# Refining a nanobody against an abasic site processing protein

The target is an abasic site processing protein from Rhodospirillales, possibly a single domain of it. All structures and outcomes here come from computation, not from experiment.

Target sequence: MCSRYEINGTFDEVVLRFDISAGAQMIETFGRMAEVRPTNRVPVITGPGQVTSLSWGLKVDWDNKPIINARSETLSEKPTFQPLLENRCLIPATAYFEWRKDGKLKIKTRIEPNKGALVGMAGLIDGDTFTVITCQPSPSIAHIHNRMPVILDQADEAAWLAPDNAFTDVAKLLAPYPDDQLQAEEVAPTAPKPSKQGDLFK

Starting nanobody: QVQLQESGGGLVQAGGSLRLSCAASGTISSFKLMGWYRQAPGKERELVAGILSSGSTLYADSVKSRFTISRDNAKNTVYLQMNSLKPEDTAVYYCAAVYYDNKPKYYWGQGTQVTVSS

Modelled complex:
């Protein structure tokens, strides 16, 4: 389950990266977010050039826990997600976290696309909440976890967000990120993750 | 190639005003953002104010309502009017022009010191 990610960009970097014009000033209130968790409110790109604050995790009547992921392989089949297929979003991120099992240990691992660039994860919106779409992992990170967030190629982001595109036109974009553009580094087992990272990465 | 030259910095008492100028040479017609960043000792460089290619303006929350960014396209110059200055505004101020070609490309001026005494 993809349950943690990072937004290590300033508000101007986010505005520039996603060509935001509507809601841009709101991003300033968030700053850098070293570790986004379920239920956190975060910047989400809800349409071309448009950003708002949404909470991570769909609320459903049949489960107390928010739904933070949606599997790309079954989106069209699940009653929870079928009504949301046209409510698409991008979630700004610079990295996400997974825990690799090593016997009894769970080793926190930071997975960074494209040398720490700001990327857009694909998501679905329900009201003031969102969920992250997941897929099978790229081969180089499959040993860490059996799922990854769908991270879109920048060239595909406009098509994903376009209100005139039906889900069937864009479903093919929900694919694993290019394997040669992922970097993974294990994180030291401490509660806080401070700013100086050089000694923790290999 | 774009070259940026800042001017207008200096020492001012709290509550005072300064106007920064940034003269650009070269081509600036295709920037995505042009504006002002600042860096205080021991801190990261941060956006103070910017003008997007759409014409929209951005301000850091700490300077909103006190600072005004403007642009004179005929002179290839960007200005920052800084009013009601506070000691917390003390920093080196850098003009920047930002282009986007798969990644942001920053062109920086050399910086101008602003010091606000209490």
């Amino acid at each position: 389950m993809c349950s943690r990610y990072e937004i290590n960009g300033t508000f101007d970097e986010v505005v520039l990266r996603f060509d935001i014009s509507a809601g841009a000033q709101m991003i300033e209130t968030f700053g850098r977010m070293a570790e986004v968790r379920p239920t956190n409110r975060v910047p989400v790109i809800t349409g071309p050039g448009q950003v708002t604050s949404l909470s991570w995790g769909l609320k459903v009547d049949w489960d107390n826990k928010p739904i933070i992921n949606a599997r790309s392989e079954t989106l069209s089949e699940k009653p929870t997600f079928q009504p949301l297929l046209e409510n698409r979003c991008l979630i700004p991120a610079t990295a996400y976290f997974e825990w690799r099992k090593d016997g009894k240990l769970k080793i926190k691992t930071r997975i960074e696309p494209n040398k720490g660039a700001l990327v857009g994860m694909a998501g679905l919106i329900d009201g003031d909440t969102f969920t992250v779409i997941t897929c099978q992992p790229s081969p180089s990170i499959a040993h860490i976890h059996n799922r990854m967030p769908v991270i879109l190629d920048q060239a595909d982001e406009a098509a994903w967000l376009a209100p005139d595109n039906a889900f069937t036109d864009v479903a093919k974009l929900l694919a694993p990120y290019p394997d040669d553009q992922l970097q993974a580094e294990e994180v030291a087992p401490t509660a806080p993750k401070p700013s100086k990272q050089g000694d923790l990465f290999k | 190639q774009v070259q940026l030259q800042e001017s207008g910095g200096g020492l001012v008492q709290a509550g005072g005003s300064l106007r920064l100028s940034c003269a650009a040479s070269g081509t600036i017609s295709s920037f995505k953002l042009m504006g002002w960043y600042r860096q205080a000792p021991g801190k990261e460089r941060e956006l103070v104010a910017g003008i997007l290619s759409s014409g929209s303006t951005l301000y850091a929350d700490s300077v909103k309502s006190r600072f005004t960014i403007s642009r004179d396209n005929a002179k290839n110059t960007v200005y920052l009017q800084m009013n009601s200055l506070k000691p917390e505004d003390t920093a080196v101020y850098y003009c920047a022009a930002v282009y986007y070609d798969n990644k942001p490309k920053y062109y920086w001026g050399q910086g101008t010191q602003v010091t606000v005494s209490s």

Residues are numbered sequentially along each chain, not by an antibody scheme. The nanobody sits against a helix near the target's N-terminus and the stretch that follows. Its K32 and L33 (CDR1) and V98 and Y100 (CDR3) surround target L16. K32 also forms a salt bridge with target D19, and Y100 reaches target R17. In CDR2, L52 and L58 rest on target V15, while framework Y37 hydrogen-bonds to target D12.

This design is the first lead. Every mutation is made in the nanobody, on the current lead.

## 1. L52F, T57L and Y100F

Consider L52F, T57L and Y100F. Together they raise predicted affinity, and the variant becomes the current lead.

The pose shifts. In CDR2, where L52 touched target V15, the larger F52 lies against L16, D19 and I20, plausibly covering more nonpolar surface. Position 57 trades a glancing contact with target Q25 for one with S21. F100 keeps the tyrosine's contacts with L16 and R17, and nearby P104 gains target E13. No single mutation can be credited.

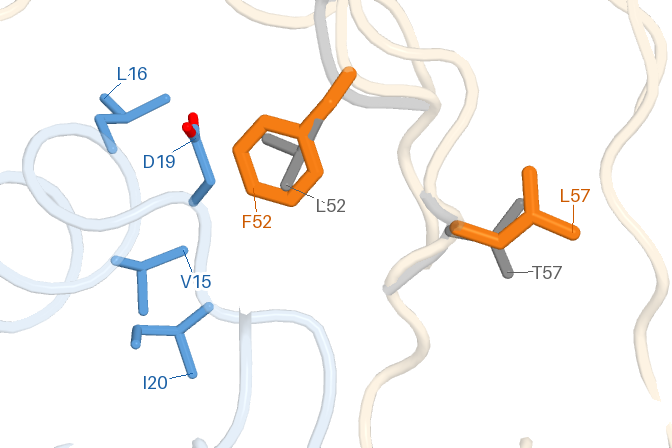
L52F and T57L in the new pose near target V15, L16, D19 and I20, with old side chains gray, new ones orange and target residues blue. Throughout, dashed lines are the polar contacts of just the one model drawn; the text counts only contacts that most of the models share.

## 2. L33I, S56E and L58I

For the L33I, S56E and L58I variant, predicted affinity is far lower than the current lead's.

No reliable binding pose emerges. In the lead, L33 rests on target L16 and L58 on S21, while S56 has no stable partner. Isoleucine branches closer to the backbone than leucine and may fit poorly, or the new glutamate may be repelled by target D19.

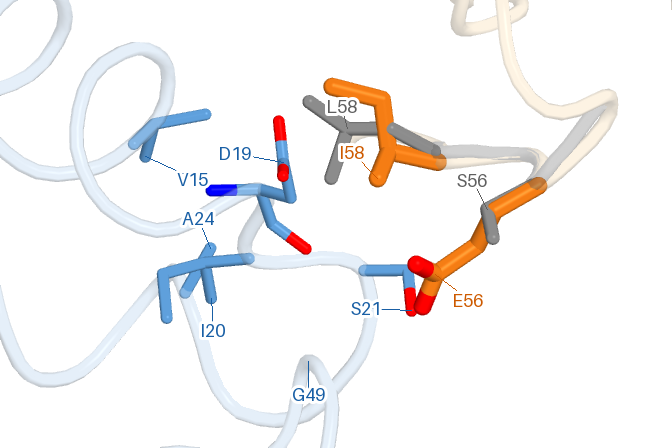
An overlay of L58I and S56E near target V15, D19, S21 and A24.

## 3. K32H and N102M

Next come K32H and N102M. They are predicted to hurt binding badly, and the model cannot place the variant with confidence.

The lead's K32 lays its hydrocarbon stem on target L16 and pairs its charge with D19. Histidine, shorter and mostly neutral, probably does neither job well. Methionine also replaces the CDR3 asparagine that touched target A117, so the cause is uncertain.

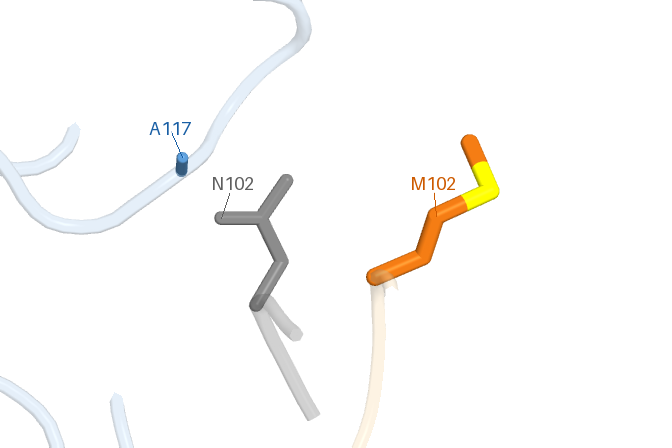
An overlay of N102M beside target A117.

## 4. L58Y and N102G

Predicted binding by the L58Y and N102G variant surpasses that of the current lead, and both mutations are carried forward.

L58 rested on target S21, whereas Y58 spans F11, V15 and A24, a nonpolar patch that should suit an aromatic ring. G102 gives up the contact with target A117, which therefore looks dispensable. The ring is the more visible explanation, but glycine may also ease the CDR3 turn.

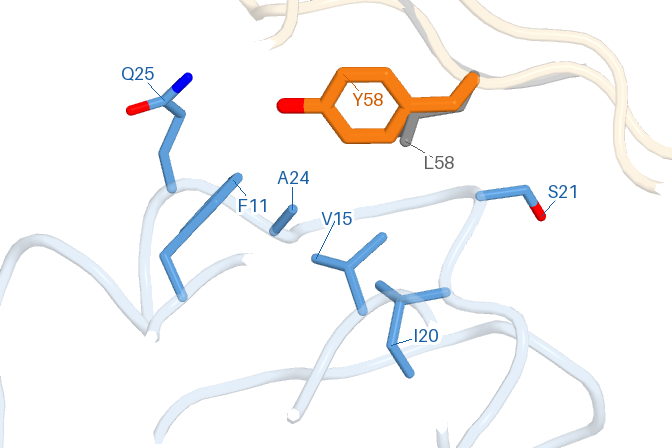
L58Y among target F11, V15, S21 and A24.

## 5. K32L, F52L and L57T

Consider K32L, F52L and L57T. Predicted affinity drops sharply, with no dependable pose.

Two of these restore starting residues, giving up the F52 ring that covers target L16, D19 and I20. Leucine at 32 is hydrophobic enough for L16 but cannot form a salt bridge with D19. Weakening two neighboring contacts at once may be more than the site tolerates.

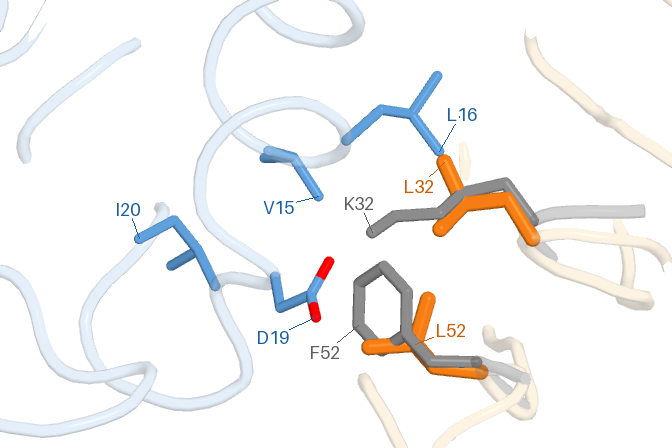
An overlay of F52L and K32L near target V15, L16, D19 and I20.

## 6. Y58H and F100L

The variant with Y58H and F100L has much lower predicted affinity than the current lead.

It finds no convincing pose. Histidine is smaller and more polar than the tyrosine lying on target F11, V15 and A24. Leucine lacks the flat face that F100 offers to L16 and R17. Either could loosen the packing.

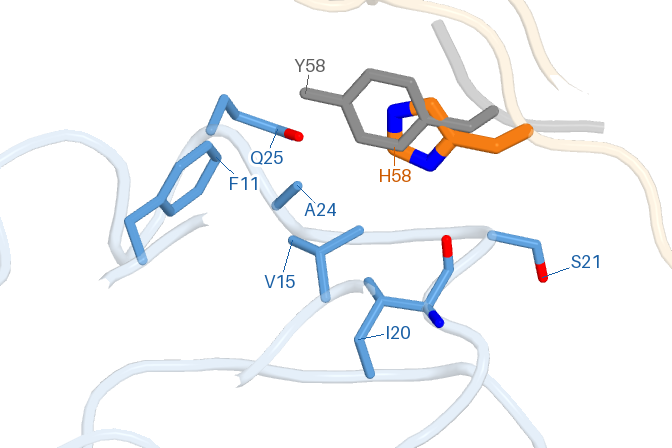
Y58H near target F11, V15 and A24.

## 7. K32L, L57H and Y106K

Now take K32L, L57H and Y106K. They are expected to harm binding severely, leaving the pose unresolved.

L57 only grazes target S21, but the other two positions hold polar contacts: K32 with target D19, and Y106 in CDR3 with D12. Lysine at 106 might seem a natural partner for aspartate, yet any benefit fails to rescue this combination.

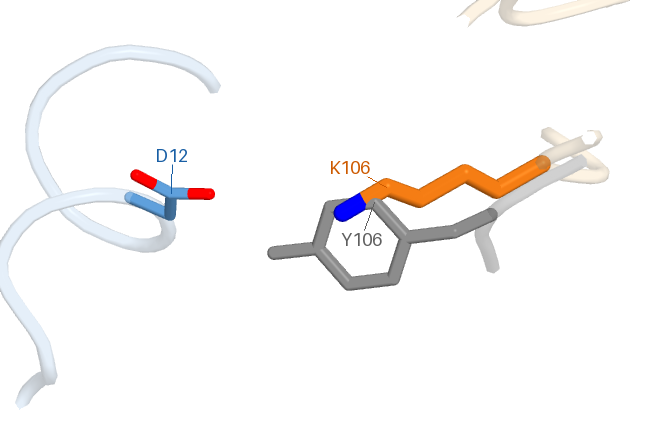
An overlay of Y106K beside target D12.

## 8. L33I and Y58F

Modelled binding by the L33I and Y58F variant trails far behind the current lead's.

Both changes look conservative, yet no trustworthy pose results. F58 retains the ring that met target F11, V15 and A24, losing only a hydroxyl with no evident hydrogen bond. L33I also featured in trial 2, which suggests, without proving, that target L16 needs leucine's shape here.

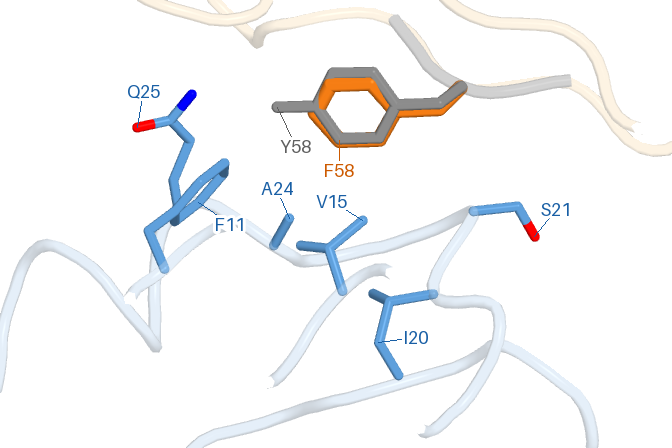
An overlay of Y58F near target F11, V15 and A24.

## 9. M34V and Y99E

Consider M34V and Y99E. Predicted affinity rises, making this variant the current lead.

Neither position, in CDR1 and CDR3 respectively, holds a lasting target contact before or after, so contacts do not explain the gain. Each adjoins residues that meet target L16 and might influence how they are presented. In this lead, F52 also touches target V15, while Y58 packs mainly on A24.

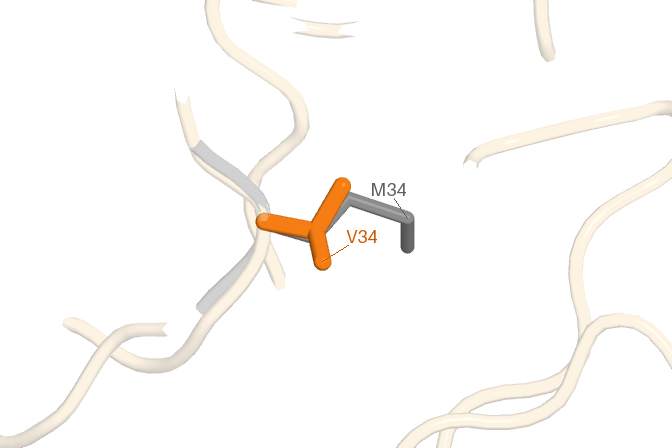
M34V, with no target residue close enough to be drawn.

## 10. F52P, G102N and P104L

With F52P, G102N and P104L, computed affinity is far below the current lead's.

The pose becomes uncertain. Proline removes the ring covering target V15, L16, D19 and I20 and constrains the CDR2 backbone. In CDR3, G102 skims target E13 and P104 nestles against E13 and L16. Replacing both could reshape that loop.

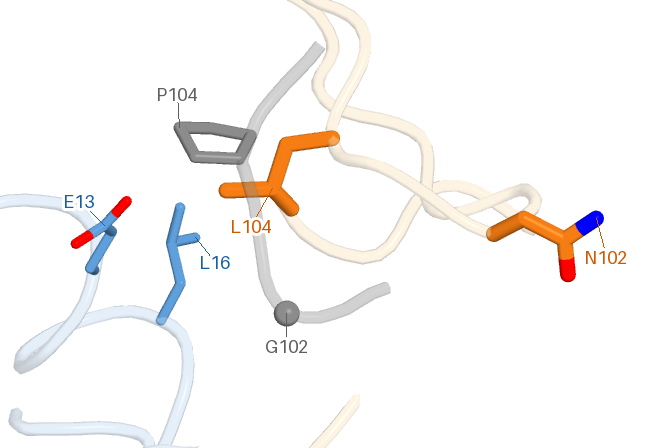
An overlay of P104L and G102N near target E13 and L16.

## 11. S54Y and F100K

Turn to S54Y and F100K. They are predicted to hurt binding greatly, and no credible pose is found.

Lysine puts a positive charge where phenylalanine lay against hydrophobic L16 and positive R17 of the target, a likely mismatch with both. In CDR2, tyrosine adds bulk where little S54 just brushed target D19.

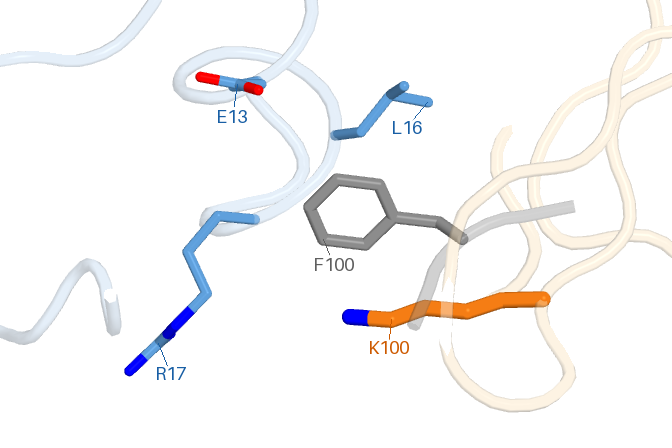
An overlay of F100K near target E13, L16 and R17.

## 12. K32L and F100R

Predicted binding by the K32L and F100R variant falls well short of the current lead's, without a settled pose.

In this lead, K32 hydrogen-bonds to the backbone of target L16 as well as pairing with D19. Leucine can do neither. Arginine at 100 may also repel target R17.

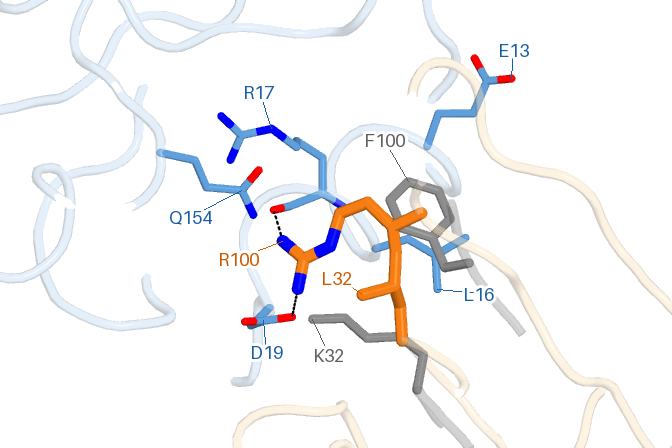
F100R and K32L near target E13, L16, R17 and D19.

## 13. L57I and F100Y

Consider L57I and F100Y. Predicted affinity is lowered, though the pose holds.

I57 still grazes target S21, and Y100 still lies on L16 and R17, so the contacts offer no explanation. The added hydroxyl may carry a burial cost, which would agree with trial 1, but neither trial isolates it.

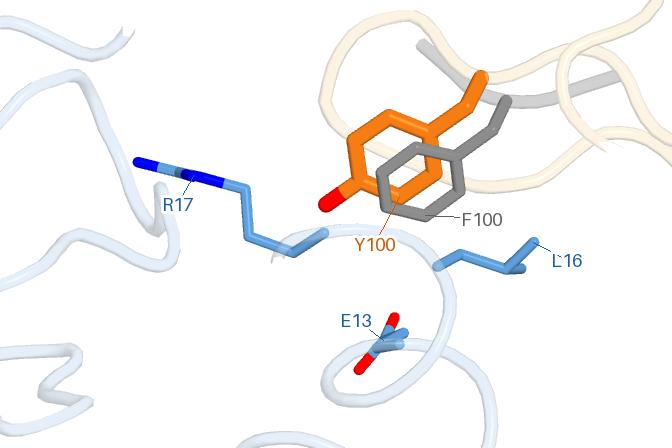
F100Y beside target E13, L16 and R17.

## 14. F52L and Y58W

The F52L and Y58W variant has far lower predicted affinity than the current lead.

The nanobody shifts. L52 keeps target V15 but leaves L16, D19 and I20 for F11, S21 and A22, and position 58 moves from A24 to F11. K32 loses both its packing and its backbone hydrogen bond with L16. The new contacts apparently cannot replace the grip on L16.

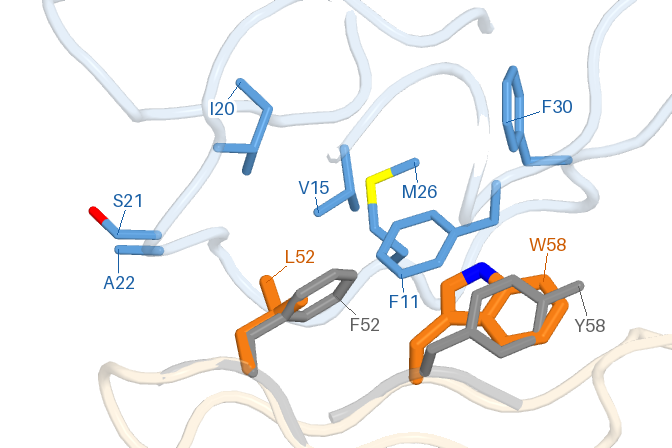
F52L and Y58W in the new pose near target F11, V15, S21 and A22.

## 15. V98A and F100L

Now for V98A and F100L. They are expected to weaken binding greatly, and the model yields no firm pose.

Both CDR3 positions press on target L16 in the lead, and F100 also covers R17. Shrinking them together probably leaves gaps around that leucine.

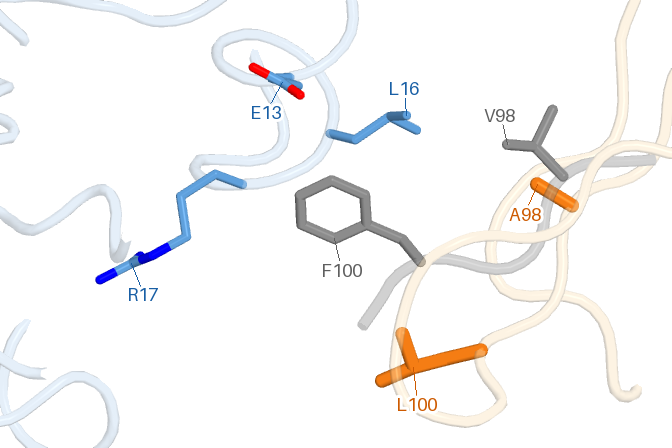
An overlay of F100L and V98A near target E13, L16 and R17.

## 16. L57I and Y106H

Predicted binding by the L57I and Y106H variant lags far behind the current lead's, with no reliable pose.

L57 only skims target S21, and L57I was compatible with a pose in trial 13. Suspicion therefore falls on histidine, which may be too short to preserve Y106's hydrogen bond to target D12.

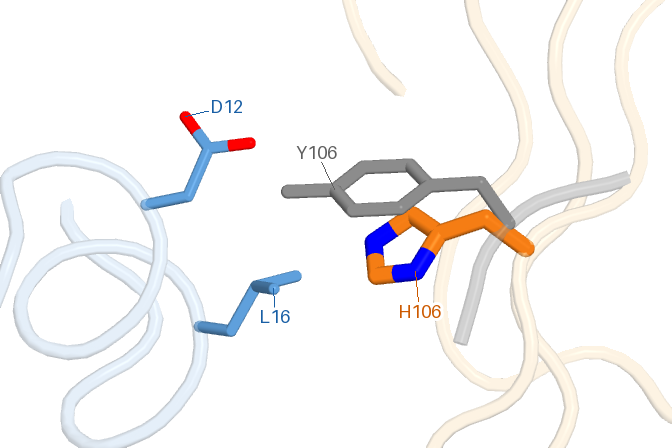
An overlay of Y106H near target D12 and L16.

## What this target wants from a binder

The best design comes from trial 9 and carries M34V, L52F, T57L, L58Y, Y99E, Y100F and N102G. Its interface is confidently modelled, and its predicted binding is far better than the start's.

Final nanobody: QVQLQESGGGLVQAGGSLRLSCAASGTISSFKLVGWYRQAPGKERELVAGIFSSGSLYYADSVKSRFTISRDNAKNTVYLQMNSLKPEDTAVYYCAAVEFDGKPKYYWGQGTQVTVSS

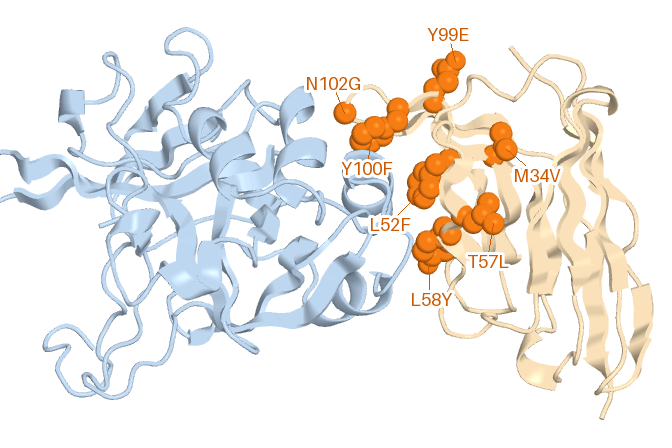
The final complex, with the target pale blue, the nanobody pale orange and side chains that differ from the start as orange spheres.

The predictions favor a close hydrophobic fit around target L16, supplied by the nanobody's L33, F52, V98, F100 and P104. Phenylalanine suits both 52, where it extends over target V15, D19 and I20, and 100, where it meets R17. Tyrosine is favored at 58, against target A24. Polar anchors flank this core: lysine at 32 for target D19 and the L16 backbone, and tyrosines at 37 and 106 for target D12. V34, L57, E99 and G102 belong to improved designs but have no clear interface role.

Since mutations always came in groups, individual preferences remain inferences. The predictions argue against removing the charge at 32, placing a positive charge at 100, shrinking the side chains around target L16, or replacing the tyrosines at 58 and 106. They also discourage assuming that a swap as modest as L33I is harmless.